# Engineering an antibody Fv against the UPF0102 protein CMI18_13130

Target, the UPF0102 protein CMI18_13130 from Opitutae: MNPLNPLRALRFFIEAISGRRNFLNLTASEKGRLGEREAERHLKKKGFRIVKRNWRKGHDEIDLICRDQETLVFVEVRTRKDKALVSGYHSVTPKKKRALLRVCKGYLRSRRKYVQHYRFDLVEVRWLEDGKVACLHYENVALFPNRSH

Starting Fv, heavy and light variable domains: VH: DVQLQESGPSLVKPSQTLSLTCSVTGDSVEDGQWSWIRKFPGNRLEYMGFVNFIGYIYYNPSLKSRISITRDTSKNQYYLDLNSVTTEDTATYYCANNGPYYWGQGTLVTVSA VL: DIVLTQSPATLSVTPGNSVSLSCRASQSVSNYLHWYQQKSHESPRLLIKYASQLESGIPSRFSGSGSGTDFTLSINSVETEDFGMYFCQQSLNVPYTFGGGTKLEIK

The site on the target comprises helical residues L101, K105, L108 and R109, strand residues T71 and Y118, loop residues Q69, E70, Y114, Q116 and H117, and the C-terminal tail from F144 to H149. Residues are numbered sequentially along each chain, without an antibody numbering scheme.

In the starting design, heavy-chain CDR-H2 lies against the target's helical residues, Y114, Y118 and the beginning of the tail. CDR-H1 and CDR-H3 follow the tail, whose last residue, H149, meets both antibody chains. Light-chain CDR-L1 and CDR-L3 cover the region around target E70, Q116 and H117. Every structure and outcome described here is a computational prediction, untested by experiment.

1. Heavy-chain F50Y is predicted to bind far worse than the starting design. The original phenylalanine, in CDR-H2, rests against target Y114, whereas the tyrosine design cannot be placed reliably on the target. Since the replacement adds only a hydroxyl, the position may lack room or a hydrogen-bond partner for that group. Phenylalanine stays.

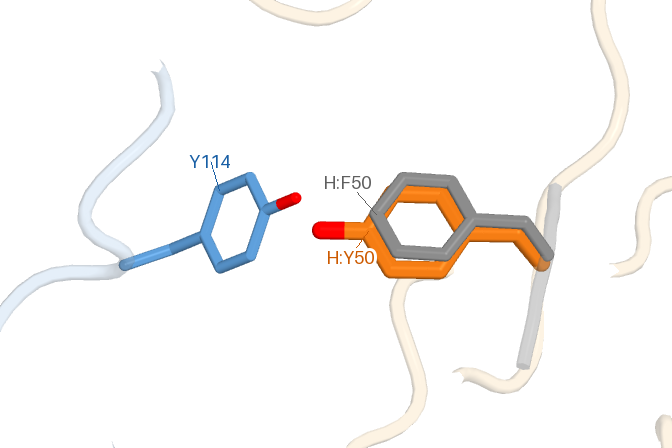
Heavy-chain F50Y laid onto the earlier pose beside target Y114, with the old side chain gray, the new one orange and the target blue. The close-ups each come from a single predicted structure, whose polar contacts are dashed; the text goes by what most predictions agree on, which may be fewer bonds.

2. With heavy-chain Y101L, predicted affinity is essentially unchanged. The CDR-H3 tyrosine lies against target H149. Leucine makes no lasting target contact, and the hydrogen bond from the heavy-chain G99 backbone to H149 also disappears. These contacts therefore seem to bring little net benefit, but the replacement offers no gain and is not kept.

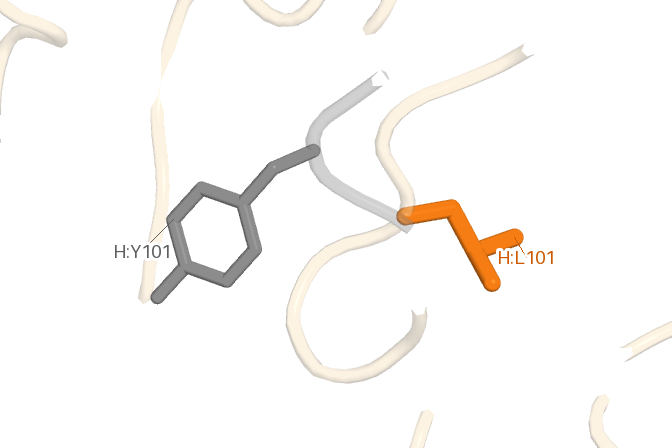
Heavy-chain Y101L, with the old binder laid onto the new pose and no target residue near enough to draw.

3. The combination of heavy-chain N52L, I54L and Y56I with light-chain L92M is computed to be strongly unfavorable. Beforehand, heavy-chain N52 grazes target Y114, Y56 lies against that ring, and I54 contacts target K105, L108 and R109. Light-chain L92 meets target E70 and H117. No dependable pose remains afterward. Disturbing the surroundings of Y114 is a plausible cause, although no single replacement can be blamed, and all are discarded.

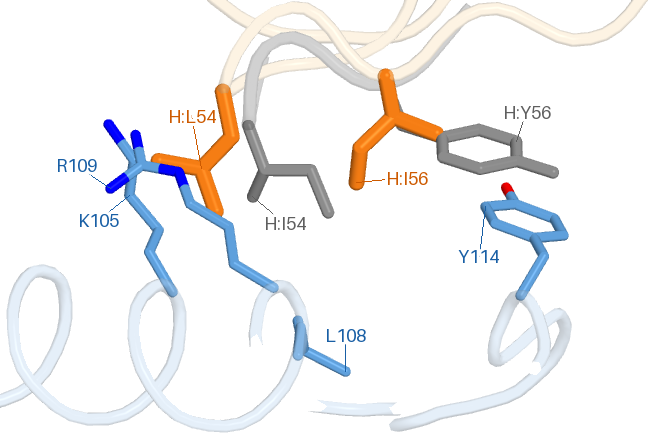
Heavy-chain I54L and Y56I laid onto the earlier pose, with target K105, L108, R109 and Y114.

4. Computed binding goes down sharply with heavy-chain N52Y. Asparagine makes only marginal contact with target Y114, yet exchanging it for tyrosine leaves the binding geometry uncertain. A large ring may crowd this part of the interface, since light contact need not mean spare room. The starting design is retained.

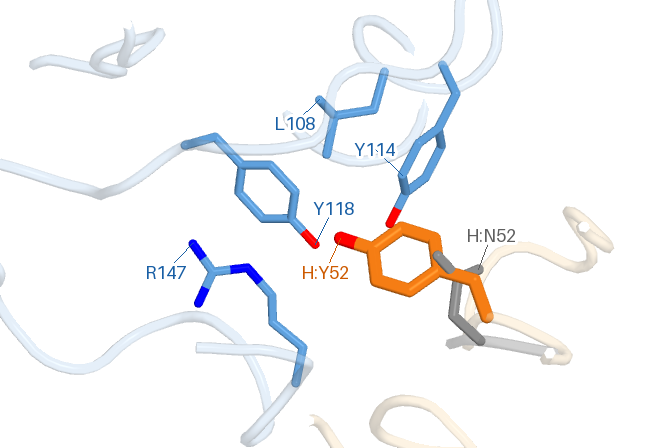
Heavy-chain N52Y laid onto the earlier pose, among target L108, Y114, Y118 and R147.

5. Light-chain Y96L is about level with the starting design by the score. The CDR-L3 tyrosine skims target Y114 and Q116, and leucine skims only Q116. Nearby, light-chain V94 gains contact with Y114 but loses its packing and backbone hydrogen bond with Q116, while light-chain S91 gains a hydrogen bond to the target H149 backbone. The changes appear to cancel, and the replacement is dropped.

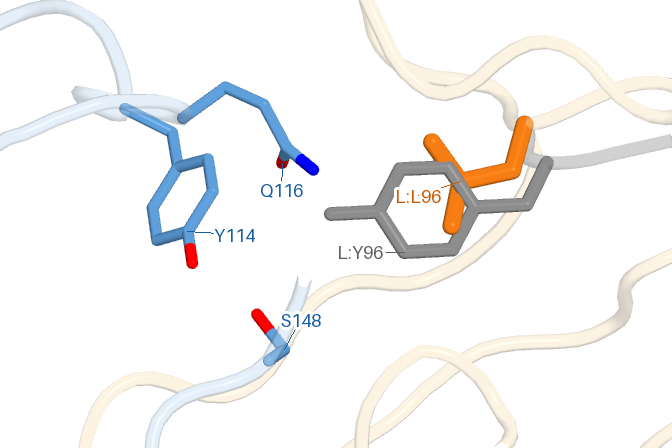
Light-chain Y96L with target Y114, Q116 and S148.

6. Heavy-chain F50V makes predicted affinity fall steeply. The phenylalanine ring that met target Y114 is gone, and no trustworthy pose emerges. Valine is probably too short to fill the same space. Together with the tyrosine result, this suggests a close fit to the size and nonpolar edge of phenylalanine, which is retained.

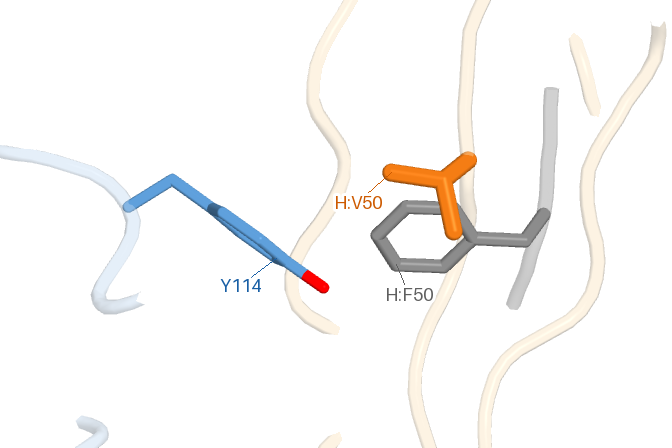
Heavy-chain F50V beside target Y114.

7. Light-chain V94L is predicted to bind better. Valine contacts target Q116 and hydrogen-bonds to it through the backbone. Leucine preserves both interactions and also reaches target Y114. The longer nonpolar side chain probably covers more of that ring, outweighing the loss of a hydrogen bond from heavy-chain Q33 to Y114. This becomes the best design so far.

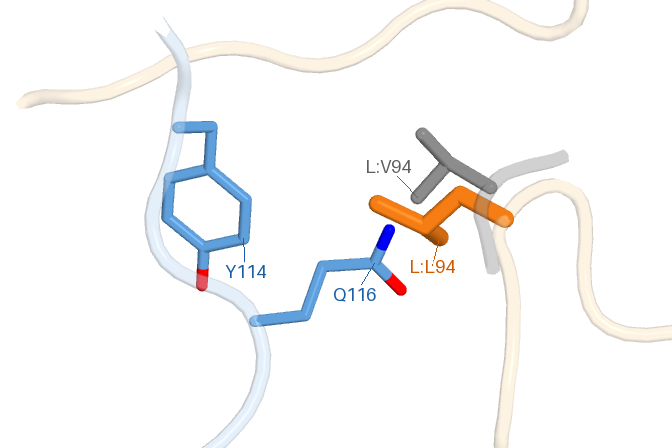
Light-chain V94L with target Y114 and Q116.

8. Predicted affinity rises with heavy-chain Y101S. Serine retains only a trace of the tyrosine's contact with target H149, but other contacts shift. Heavy-chain F53 takes over packing against target N146 from heavy-chain N98, heavy-chain I54 reaches target Y118, and light-chain Y32 gains a hydrogen bond to target E70. Because leucine here brought no gain, removing the ring seems insufficient, and a smaller, polar residue may help the interface settle. The serine is carried forward with light-chain V94L.

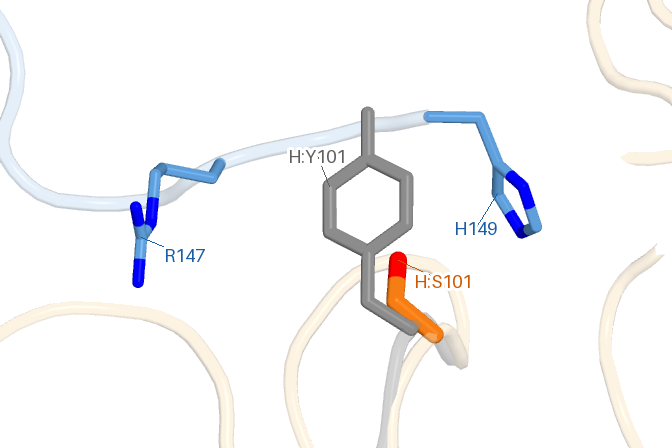
Heavy-chain Y101S with target R147 and H149.

9. Heavy-chain N98D is inferior by the score to the best design so far. Asparagine lies against target R147, and aspartate keeps that contact while adding a salt bridge and a hydrogen bond to the R147 backbone. However, heavy-chain I54 loses target Y118, light-chain K49 loses target H149, and light-chain Y50 loses a hydrogen bond to target S148. These losses, with the cost of stripping water from a charge, may exceed the value of the ion pair. Asparagine stays.

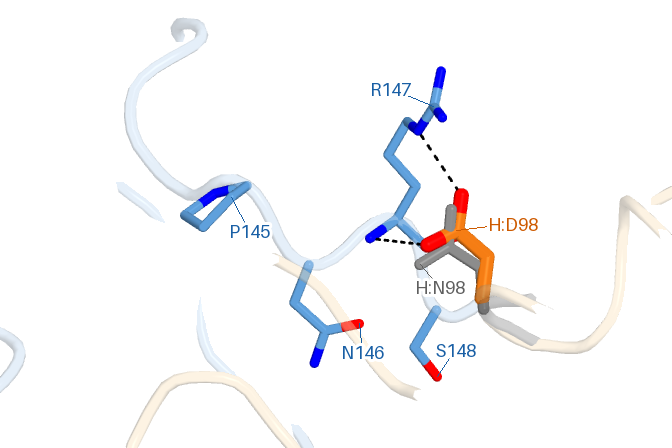
Heavy-chain N98D with target P145, N146, R147 and S148.

10. Heavy-chain S101Q leaves computed binding about the same. Where serine brushes target H149, glutamine rests against target S148. In exchange, heavy-chain F53 loses contact with target N146, and light-chain Y50 loses its hydrogen bond to S148. The position seems to accept either polar side chain, and serine is retained.

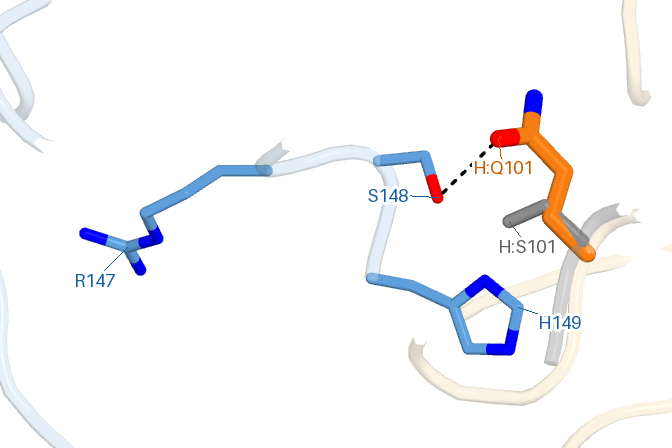
Heavy-chain S101Q with target R147, S148 and H149.

11. Light-chain N93D is computed to be roughly neutral. Both side chains sit at the fringe of target Q116, so the new charge has no evident partner. Packing against target N146 passes from heavy-chain F53 to heavy-chain N98, and light-chain L92 loses contact with target E70. The replacement is not adopted.

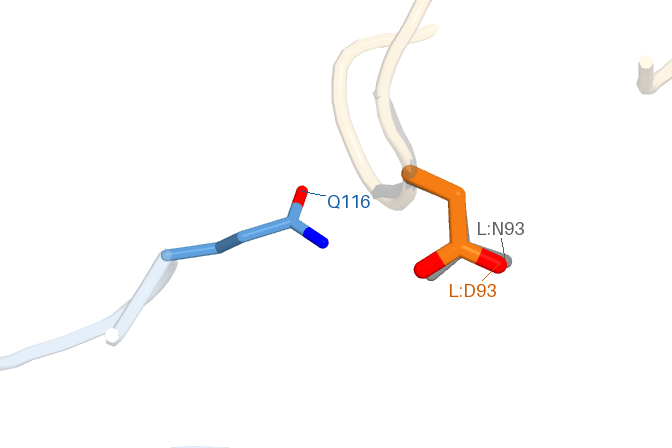
Light-chain N93D beside target Q116.

12. With heavy-chain G32I, predicted affinity falls by a large margin. The CDR-H1 glycine scarcely meets target P145 and N146, whereas isoleucine presses against both. Meanwhile, heavy-chain D31, F53 and I54 lose their contacts with target P145, N146 and Y118, respectively. New interactions of heavy-chain I54 with target K105 and heavy-chain S101 with target S148 do not compensate. The added bulk may displace the tail or strain the antibody loop, and glycine is kept.

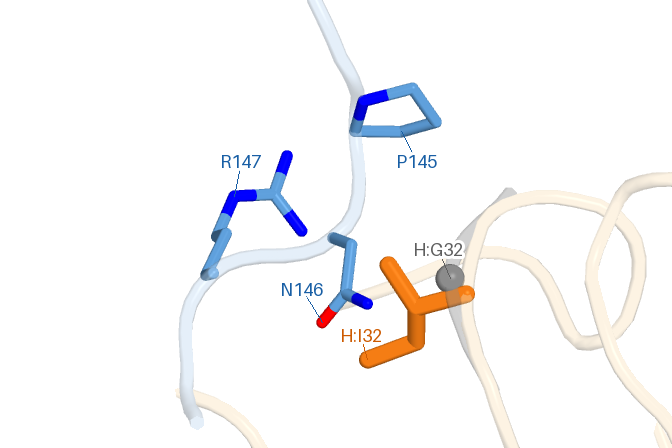
Heavy-chain G32I with target P145, N146 and R147.

13. Heavy-chain F53W and I54L together with light-chain Y32F and S91K are computed to be favorable. Tryptophan keeps the phenylalanine's packing with target K105, Y118, F144 and P145, extends to target L101 and L108, and hydrogen-bonds to Y118. It gives up the N146 contact and a backbone hydrogen bond to K105. Heavy-chain L54 trades target Y118 for K105 while keeping L108 and R109. Light-chain F32 loses the hydrogen bond to target E70 but still lies against E70 and H117. Light-chain K91 forms a backbone hydrogen bond to H117, which serine was only grazing, and contacts target H149. The broad indole ring plausibly suits the largely nonpolar patch between helix and tail, but the gain belongs to the whole set. All four replacements are carried forward.

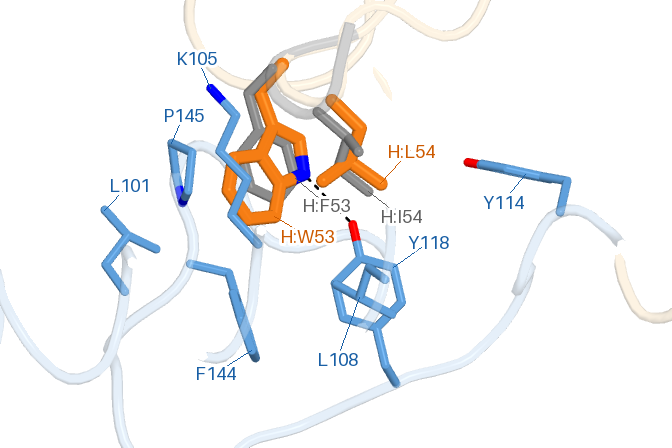
Heavy-chain F53W and I54L with target L101, K105, L108, Y114, Y118, F144 and P145.

14. Heavy-chain N98Y is predicted to bind about as well as the best design so far. Asparagine now makes only glancing contact with target N146 and R147. Tyrosine hydrogen-bonds to R147 and lies against both R147 and target H149. The contacts do not explain why this brings no gain, and asparagine remains.

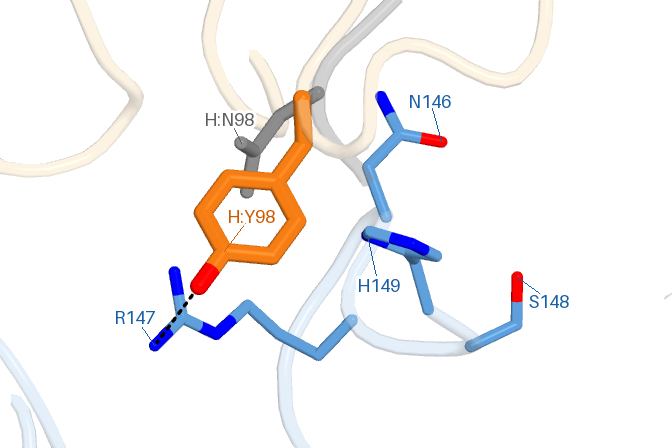
Heavy-chain N98Y with target N146, R147, S148 and H149.

15. Combining heavy-chain D31N, W53Y and N98D with light-chain K91S sends computed binding far down. The replacements affect the heavy-chain D31 contact with target P145, the tryptophan's broad patch, and the light-chain K91 contacts with target H117 and H149. The new pose is too uncertain to interpret. N98D was unfavorable alone in an earlier background and may contribute, but the effects cannot be separated. None is kept.

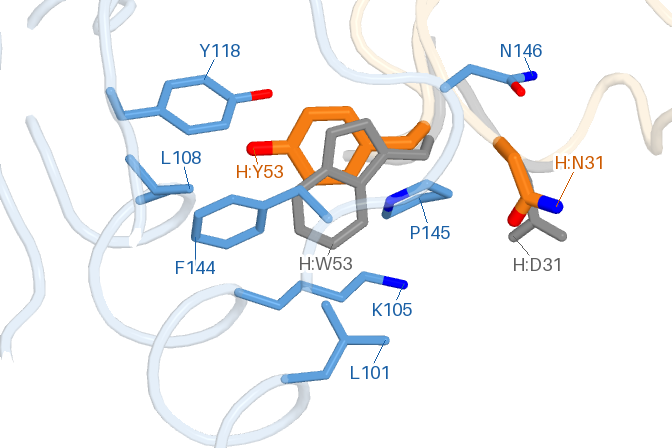
Heavy-chain W53Y and D31N laid onto the earlier pose, with target L101, K105, L108, Y118, F144, P145 and N146.

16. A design with heavy-chain W53F and G99Q and light-chain L92A and Y96T is predicted to bind worse. Phenylalanine loses target L101, L108 and the hydrogen bond to Y118, though it gains N146 and a backbone hydrogen bond to R109. Heavy-chain Q99 reaches target S148. Light-chain A92 loses target E70, light-chain T96 has no persistent contact, and light-chain H34 loses target H149. Backbone hydrogen bonding to target Q116 shifts from light-chain L94 to K91 and A92. Reduced packing by the smaller side chains may explain the decline, and the set is discarded.

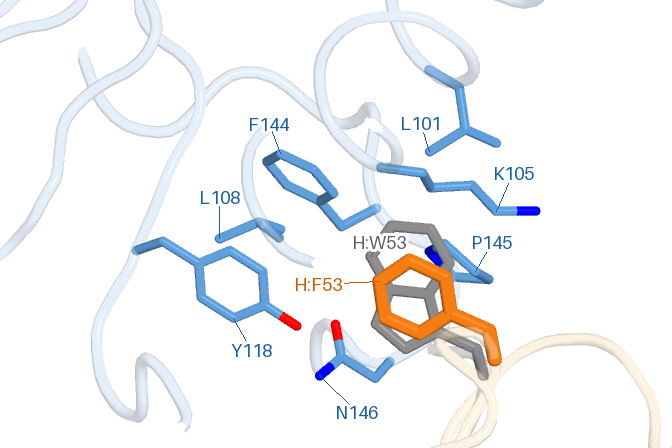
Heavy-chain W53F with target L101, K105, L108, Y118, F144, P145 and N146.

17. After heavy-chain G99L, predicted affinity hardly moves. Glycine just reaches target H149, and leucine finds no stable partner. Light-chain Y96 gains a hydrogen bond to target Q116, while light-chain H34 loses contact with H149. This position appears to tolerate bulk without profiting from it, so glycine stays.

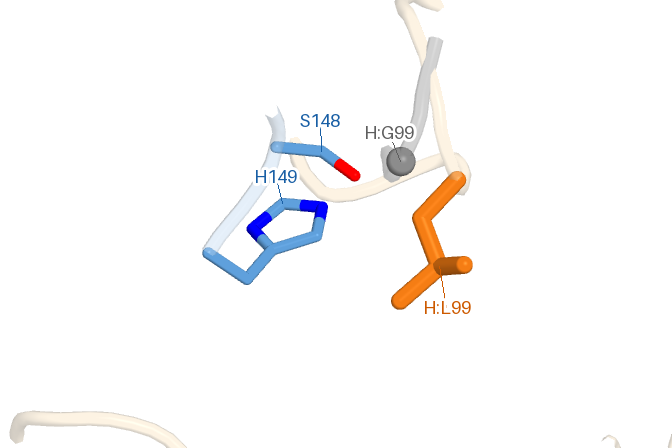
Heavy-chain G99L with target S148 and H149.

The best design overall is design 13, which carries heavy-chain F53W, I54L and Y101S and light-chain Y32F, S91K and V94L. It is predicted to bind far better than the starting design, and its interface is modelled with confidence.

Final Fv: VH: DVQLQESGPSLVKPSQTLSLTCSVTGDSVEDGQWSWIRKFPGNRLEYMGFVNWLGYIYYNPSLKSRISITRDTSKNQYYLDLNSVTTEDTATYYCANNGPSYWGQGTLVTVSA VL: DIVLTQSPATLSVTPGNSVSLSCRASQSVSNFLHWYQQKSHESPRLLIKYASQLESGIPSRFSGSGSGTDFTLSINSVETEDFGMYFCQQKLNLPYTFGGGTKLEIK

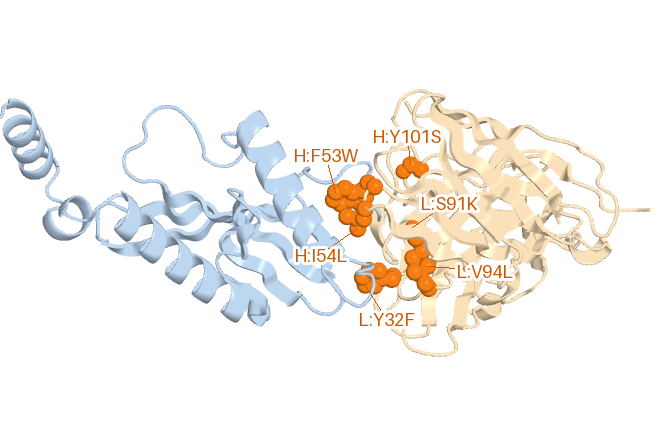
The final complex, with the target pale blue, the binder pale orange and the side chains that differ from the start as orange spheres.

For this target, the predictions favor large hydrophobic side chains against the helix and the start of the tail, namely heavy-chain W53 and L54. These arrive as a set with light-chain F32, an aromatic ring against target E70 and H117, and light-chain K91, a long side chain beside target H149. Light-chain H34, L46 and Y50 also surround H149, while the backbone of light-chain positions 91, 92 and 94 hydrogen-bonds to target H117 and Q116. Around target Y114, the favored arrangement is phenylalanine at heavy-chain 50 and leucine at light-chain 94, with heavy-chain Y56 alongside and the amides of heavy-chain Q33 and N52 supplying hydrogen bonds in the final model. Heavy-chain 101 does best with a modest polar residue, serine or glutamine.

The predictions disfavor tyrosine or valine at heavy-chain 50, bulk at heavy-chain 32 or 52, and aspartate at heavy-chain 98. Extra contacts from CDR-H3 to the target's tail, even a salt bridge, bring no predicted gain on their own, so each new contact should be weighed against those it displaces.